The receiver domain targeted here, a response regulator domain from Rhizobium, poses a mixed chemical problem. A greasy, partly aromatic helical patch lies beside a cluster of acidic residues, and more acids line a second helix across an exposed strand. A binder must therefore bury nonpolar surface without stranding charge, and answer carboxylates without carrying charge into the greasy patch. Receiver domains belong to bacterial signalling systems and are typically switched by phosphorylation of an aspartate.

The binder was a nanobody, altered by swaps tried in turn on the best design so far, the incumbent. The structures and the changes in binding described here are a computational model's predictions; none was observed in an experiment. Residues are numbered sequentially along each chain.

Target sequence: MSEVAKLDGKKILIVEDEFFLAVDTAQSLEDAGAHVLGPCGNKDEALRILAEHSPSAALLDINLGDGSDFTVAEALAVRGIPFVFMTGYDLELIPPQFAGVARLQKPMRLRQIVDALETII

Starting nanobody: QVQLVESGGGLVQAGGSLRLSCAASERTSSIYDMGWFRQAPGKEREFVAAIRWSGGSTDYADSVKGRFTISRDNNKNTISLQMNSLKPEDTAVYYCAAKLNPYSRPPGRTNIHWGQGTQVTVSS

The two are predicted to dock like this:
Amino acid sequence: MSEVAKLDGKKILIVEDEFFLAVDTAQSLEDAGAHVLGPCGNKDEALRILAEHSPSAALLDINLGDGSDFTVAEALAVRGIPFVFMTGYDLELIPPQFAGVARLQKPMRLRQIVDALETII
Amino acid sequence: QVQLVESGGGLVQAGGSLRLSCAASERTSSIYDMGWFRQAPGKEREFVAAIRWSGGSTDYADSVKGRFTISRDNNKNTISLQMNSLKPEDTAVYYCAAKLNPYSRPPGRTNIHWGQGTQVTVSS
Repeated sequence: MSEVAKLDGKKILIVEDEFFLAVDTAQSLEDAGAHVLGPCGNKDEALRILAEHSPSAALLDINLGDGSDFTVAEALAVRGIPFVFMTGYDLELIPPQFAGVARLQKPMRLRQIVDALETII
Repeated sequence: QVQLVESGGGLVQAGGSLRLSCAASERTSSIYDMGWFRQAPGKEREFVAAIRWSGGSTDYADSVKGRFTISRDNNKNTISLQMNSLKPEDTAVYYCAAKLNPYSRPPGRTNIHWGQGTQVTVSS
């Protein structure tokens, strides 16, 4: 509610396979003025969207069901698209090339997500 | 194109049961994950239960585990929520939600669709 269109007109890719988080996050970002791409539940869906669209930023779950996979992060980096990792409670190994990428630890609040995205855009 | 219609809400005494249904009014070629959220007066909307299209795996909020069961009728793109052992705290408007396949929609359109909601009231 305090989201005064802070992401107005921004295209945000969401890569998250958990239904409630994907739905809740997508709706919240749209309420903040964003256009959501996805939400995608796996890397193949995300890569297909990236082949056709240029998001302003992305939210990327490190763990997409079968362990840590950085293929999407690499694709975002090559394209110059900023992104934030969503991480679980356990410490997850992030390759050194992404050490500077912001991380949000689940469970996340809407304000945290919006603030992180605003910072990197 | 996709409309979600909930039914089955109503007034029930604590300890009772209700069964909610949500039907898509039009079949699409999209893969759907579907679920239920609820919102009580003055509270934020909260997740209740979800069922995946692929494999049919389910997930539940802790507050409803063991009491609620989500199921899907593959022939009709319909999901149901069997709600047993209802408590006054379960009183809320229940919303069906569907996540569509992101490749089946034009860019700039949401892949999340919501129903209009159905009221569930649990009296003590």

On the target, Phe19, Phe20, Ala22 and Val23 form the greasy patch, next to the acidic loop residues Glu16, Asp17 and Glu18. Val36 and Leu37 lie on the strand, followed by the loop from Gly38 to Asn42. Glu45, Arg48, Ile49 and Glu52 belong to the second helix, and His53 follows it. The model could not place the starting nanobody reliably, so its first contacts are unknown.

## Trial 1: position 110

The swap was p.Thr110Trp, in CDR3, the longest binding loop. What Thr110 touched could not be read from the uncertain starting model. Predicted affinity decreased, and the incumbent stayed as it was. Trp110 had no reliable placement either, so the contacts offer no explanation, although tryptophan is far bulkier than threonine and may have been hard to accommodate.

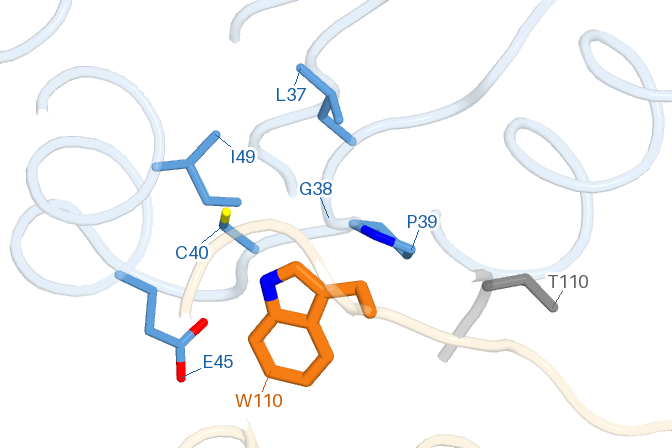
Close-up of p.Thr110Trp, with the old side chain in gray, the new one in orange and target residues Leu37, Gly38, Pro39, Cys40, Glu45 and Ile49 in blue. Here and below, any dashes link polar atoms that lie close in one sampled model; a bond that most other predictions lack is treated as absent in the text.

## Trial 2: position 109

Next came p.Arg109His, also in CDR3, where the arginine's contacts were likewise unknown. With histidine in place, predicted affinity increased, and the swap was carried forward. Yet His109 kept no lasting contact with the target. The gain cannot be traced to anything this side chain touched.

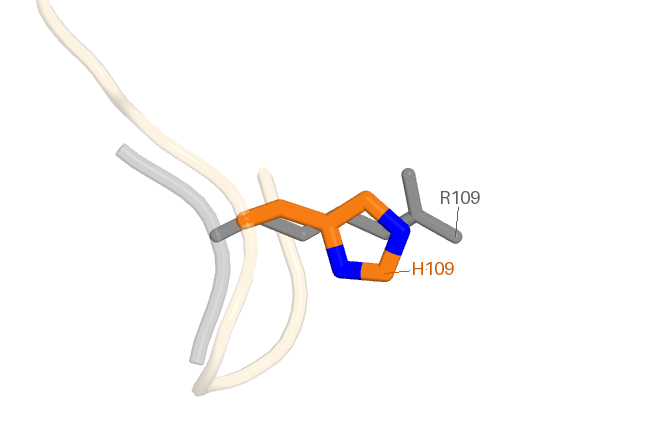
Close-up of p.Arg109His, with no target residue close enough to be drawn.

## Trial 3: positions 59 and 110

Two swaps were made together, p.Asp59Asn/p.Thr110Gly. In the incumbent, Asp59 in CDR2 made only light contact with target Phe20, while Thr110 hydrogen-bonded to target Glu30. The pair was rejected: predicted affinity decreased greatly, and the model no longer placed the nanobody with confidence. Glycine has no side chain with which to replace threonine's polar contact, which may have contributed, but the share due to Asn59 cannot be separated.

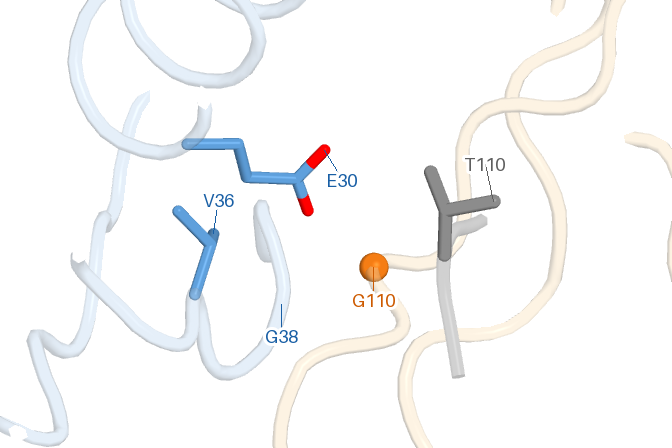
Close-up of p.Thr110Gly, with target residues Glu30, Val36 and Gly38.

## Trial 4: position 99

The swap p.Lys99Arg kept the positive charge near the start of CDR3. Lys99 had packed against target Phe19 and Pro39 and hydrogen-bonded to the backbone of Pro39. Predicted affinity increased with arginine, which became part of the incumbent.

Arg99 still packed on Pro39, but its side chain now hydrogen-bonded to the backbone of Glu16 and Asp17. The whole nanobody also shifted. Tyr32 in CDR1 gained a hydrogen bond to Asp17 and packed on Gly41, and Arg52 in CDR2 formed a salt bridge with Asp17. In exchange, Pro102, Tyr103 and Pro107 gave up packing on Gly38, Glu45 and His53. Arginine can form more hydrogen bonds than lysine, which probably suited this acidic loop, though the shift brought other gains too.

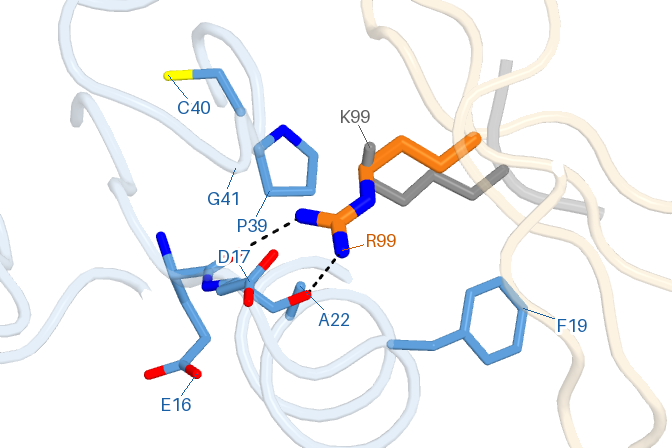
Close-up of p.Lys99Arg, with target residues Glu16, Asp17, Phe19, Ala22, Pro39, Cys40 and Gly41.

## Trial 5: position 99 again

Here p.Arg99Val replaced the arginine that held the backbone of Glu16 and Asp17 and packed on Pro39. Predicted affinity decreased greatly, and Arg99 was retained. No reliable pose remained from which to read new contacts. Valine's side chain has neither charge nor hydrogen-bonding groups, so it could not have replaced arginine's polar contacts, a likely reason for the loss.

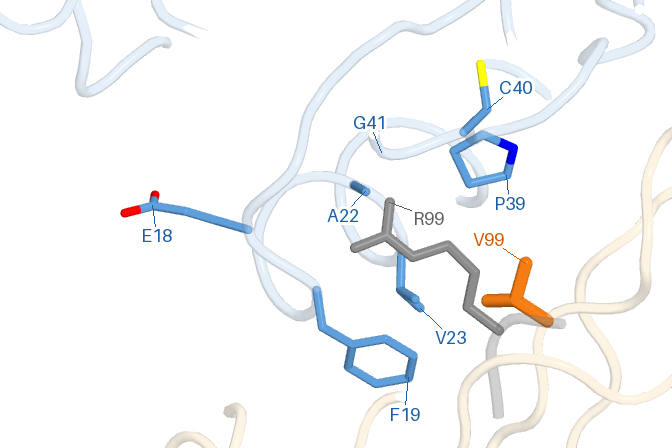
Close-up of p.Arg99Val, with target residues Glu18, Phe19, Ala22, Val23, Pro39, Cys40 and Gly41.

## Trial 6: positions 101 and 109

The paired swap p.Asn101Ser/p.His109Arg altered two CDR3 residues, the second returning to the starting arginine. Asn101 had only grazed target Glu45, and His109 had no lasting partner. Together the swaps were accepted, as predicted affinity increased.

Ser101 now hydrogen-bonded to Glu45, Arg109 lightly met Val36, Leu37 and Gly38, and the unchanged Thr110 packed on Val36. A small hydroxyl side chain beside a carboxylate is a plausible source of the gain, but the two swaps were never tested apart.

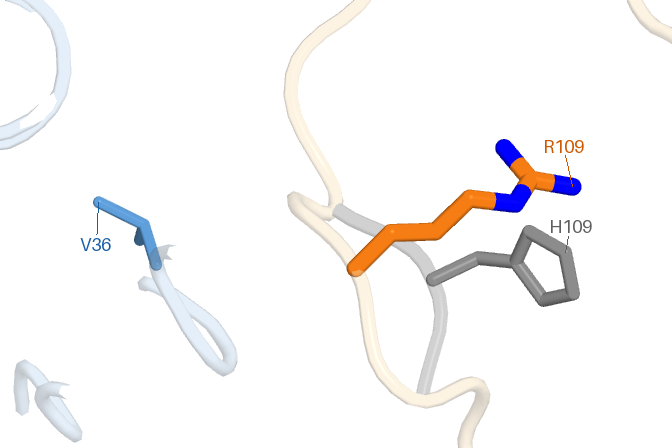
Close-up of p.His109Arg, with target residue Val36.

## Trial 7: positions 101 and 105

In p.Ser101Leu/p.Arg105Leu, two polar CDR3 side chains facing acids gave way to greasy ones. Ser101 had hydrogen-bonded to Glu45, while Arg105 had packed on Glu52 and formed a salt bridge with it. The result was a decrease in predicted affinity, so neither leucine was kept. Leu101 packed on Glu45, and Leu105 found no stable contact. Leucine cannot hydrogen-bond or pair with a carboxylate through its side chain, which probably explains the loss, though not how it divides between the positions.

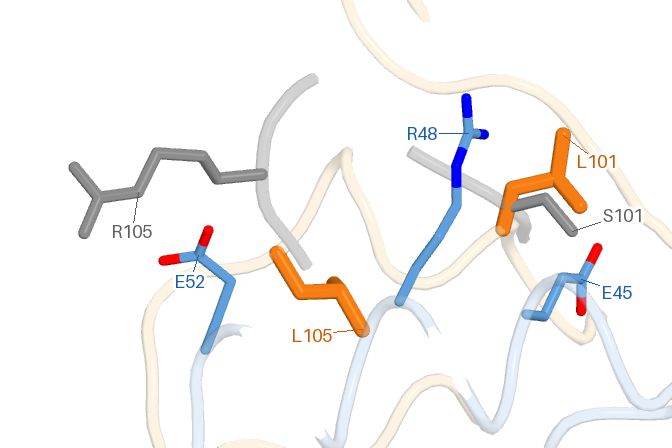
Close-up of p.Ser101Leu/p.Arg105Leu, with target residues Glu45, Arg48 and Glu52.

## Trial 8: positions 97 and 104

The next pair was p.Ala97Phe/p.Ser104Gln. Ala97, at the base of CDR3, lightly touched target Phe19; Ser104 hydrogen-bonded to Arg48 through its own backbone. Predicted affinity decreased greatly, and the pair was dropped along with any confident placement. Phenylalanine is much larger than alanine and may not have fitted, but Gln104 could have contributed as well.

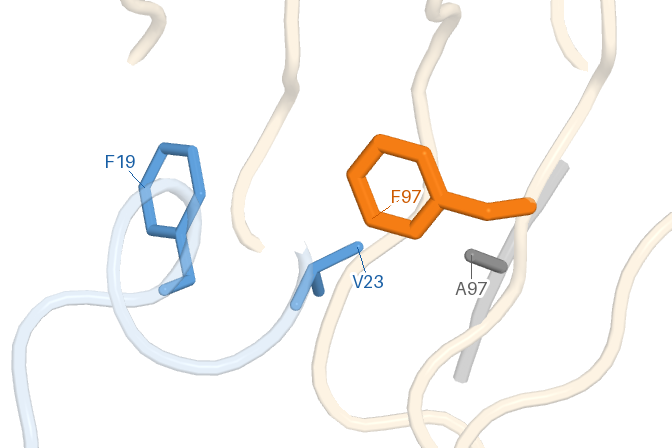
Close-up of p.Ala97Phe, with target residues Phe19 and Val23.

## Trial 9: position 100

The swap p.Leu100Lys put a positive charge where Leu100 had lightly touched target Glu45. Far from improving, predicted affinity decreased greatly, and leucine stayed. Lys100 settled on no target residue. Elsewhere, Arg99 gained packing on Phe19 and Pro107 on His53, while Thr110 lost its packing on Val36. These modest exchanges do not account for so large a drop.

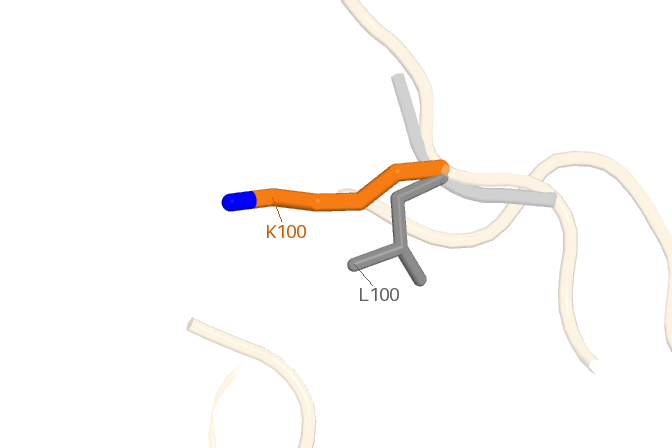
Close-up of p.Leu100Lys, with no target residue close enough to be drawn.

## Trial 10: position 52

In p.Arg52His, the swap fell on the CDR2 arginine that made a salt bridge with target Asp17 and a hydrogen bond to its backbone. Predicted affinity decreased, leaving the incumbent unchanged. His52 only brushed Asp17, and Thr110 again lost its packing on Val36. Histidine is shorter than arginine and often uncharged, so it was probably a weaker partner for the acid.

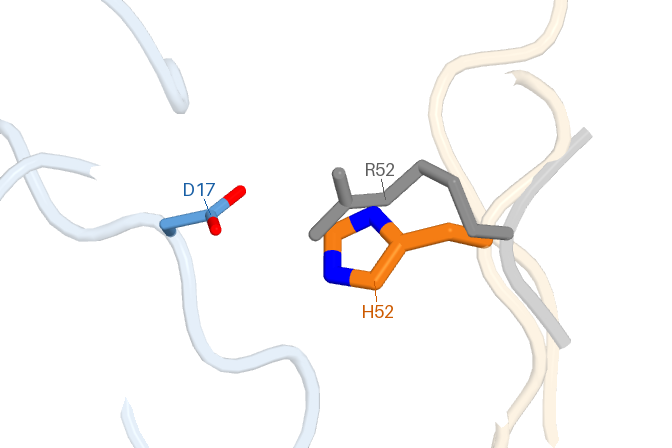
Close-up of p.Arg52His, with target residue Asp17.

## Trial 11: position 108

Gly108, in CDR3, lightly touched target Leu37 and His53 before p.Gly108Leu gave it a large nonpolar side chain. Predicted affinity was essentially unchanged, and glycine was retained. Leu108 did pack on Lys11, Leu37 and His53, so the extra contact apparently brought no net benefit.

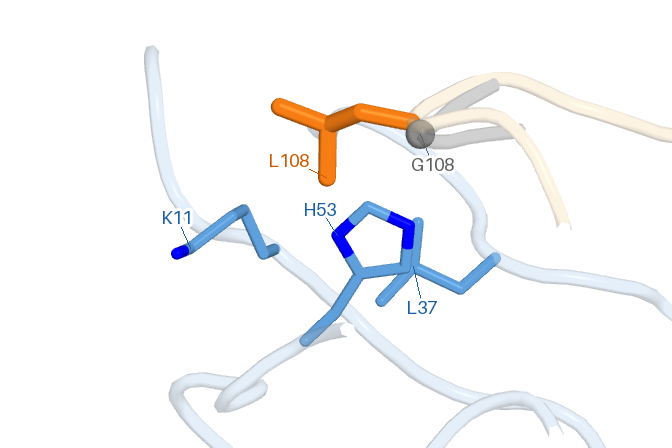
Close-up of p.Gly108Leu, with target residues Lys11, Leu37 and His53.

## Trial 12: positions 52 and 108

The same leucine returned in p.Arg52Tyr/p.Gly108Leu. Arg52 still held Asp17 by charge and hydrogen bonding, and Gly108 still lightly met Leu37 and His53. This time predicted affinity decreased greatly, the pose was lost, and both swaps were discarded. Since Leu108 alone had changed little, Tyr52 was the likelier cause: tyrosine lacks the positive charge that paired with Asp17. An interplay between the two remains possible.

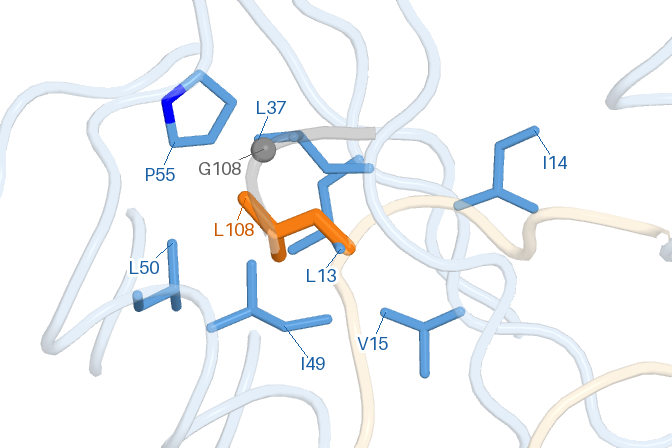
Close-up of p.Gly108Leu, with the variant laid onto the earlier design's pose and target residues Leu13, Ile14, Val15, Leu37, Ile49, Leu50 and Pro55.

## Trial 13: position 112

The swap p.Ile112Arg replaced a CDR3 isoleucine packed against target Val23 and Pro39. Predicted affinity decreased greatly, so Ile112 remained. The model gave no dependable pose for Arg112. Placing a charged side chain against these nonpolar residues was probably unfavorable.

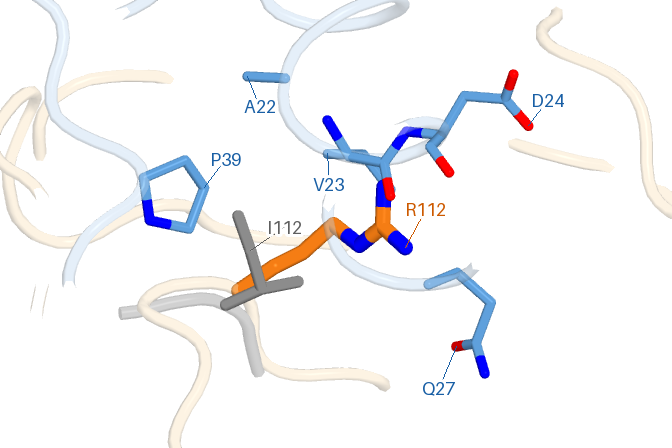
Close-up of p.Ile112Arg, with the variant laid onto the earlier design's pose and target residues Ala22, Val23, Asp24, Gln27 and Pro39.

## Trial 14: position 33

With p.Asp33Ser, a CDR1 aspartate that packed on target Phe19 became a smaller, uncharged serine. A large decrease in predicted affinity followed, and the aspartate was kept. Confidence in the pose disappeared, leaving no contacts for Ser33. The one contact known for Asp33 does not explain why its loss cost so much.

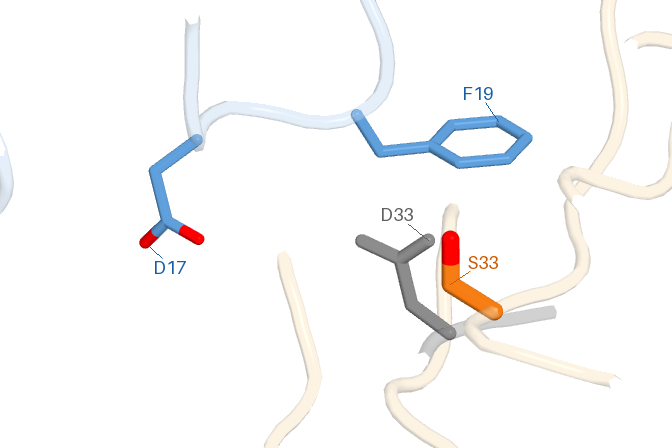
Close-up of p.Asp33Ser, with target residues Asp17 and Phe19.

## Trial 15: position 108 once more

A smaller change, p.Gly108Ala, added a single methyl group where glycine lightly touched Leu37 and His53. Predicted affinity stayed about level, and glycine was again retained. Ala108 made the same light contacts, consistent with so small a change.

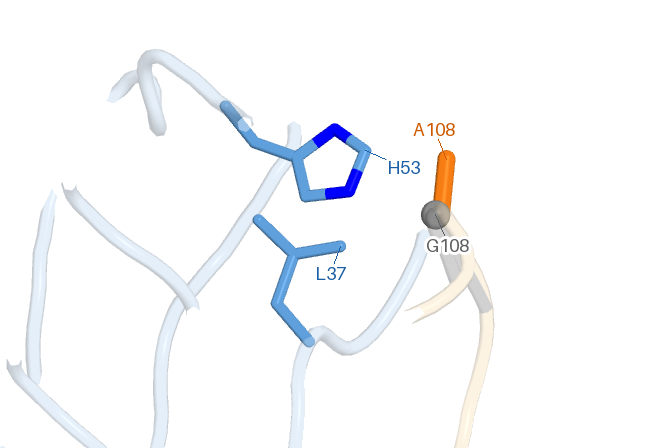
Close-up of p.Gly108Ala, with target residues Leu37 and His53.

## The final design

The best design was the incumbent set in trial 6. Because position 109 had returned to arginine, it differed from the start only by p.Lys99Arg and p.Asn101Ser. Its predicted affinity was much higher than the starting design's, and its modelled pose was confident.

Final nanobody: QVQLVESGGGLVQAGGSLRLSCAASERTSSIYDMGWFRQAPGKEREFVAAIRWSGGSTDYADSVKGRFTISRDNNKNTISLQMNSLKPEDTAVYYCAARLSPYSRPPGRTNIHWGQGTQVTVSS

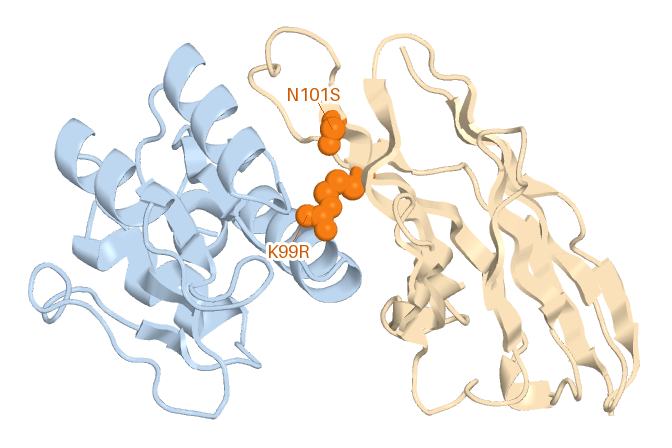
The whole final complex, with the target in pale blue, the binder in pale orange and the side chains that differ from the start, Arg99 and Ser101, as orange spheres.

## What this target wants from a binder

The predictions favored positive, hydrogen-bonding side chains facing the acidic loop. At position 99, arginine did better than lysine, and valine did badly. At 52, arginine beat histidine, and tyrosine fared badly in a pair. Facing the second helix, Ser101 and Arg105 suited Glu45 and Glu52 better than two leucines did, although those positions were never separated.

The greasy patch called for nonpolar surface. Ile112 packed on Val23 and Pro39, and arginine there was strongly disfavored. The framework residues Phe37, Phe47 and Trp114 also covered this patch in the final model, but were not tested.

Thr110 was best left alone: tryptophan did worse, as did glycine in a pair. In the final model its backbone hydrogen-bonded to that of Val36. Asp33 and Leu100 also resisted change, for reasons the contacts do not show. Position 108 tolerated glycine, alanine or leucine, while the evidence at 109 was mixed. The predictions therefore advise against removing positive charge near Asp17, adding it at 100 or 112, or assuming that more contact means tighter binding.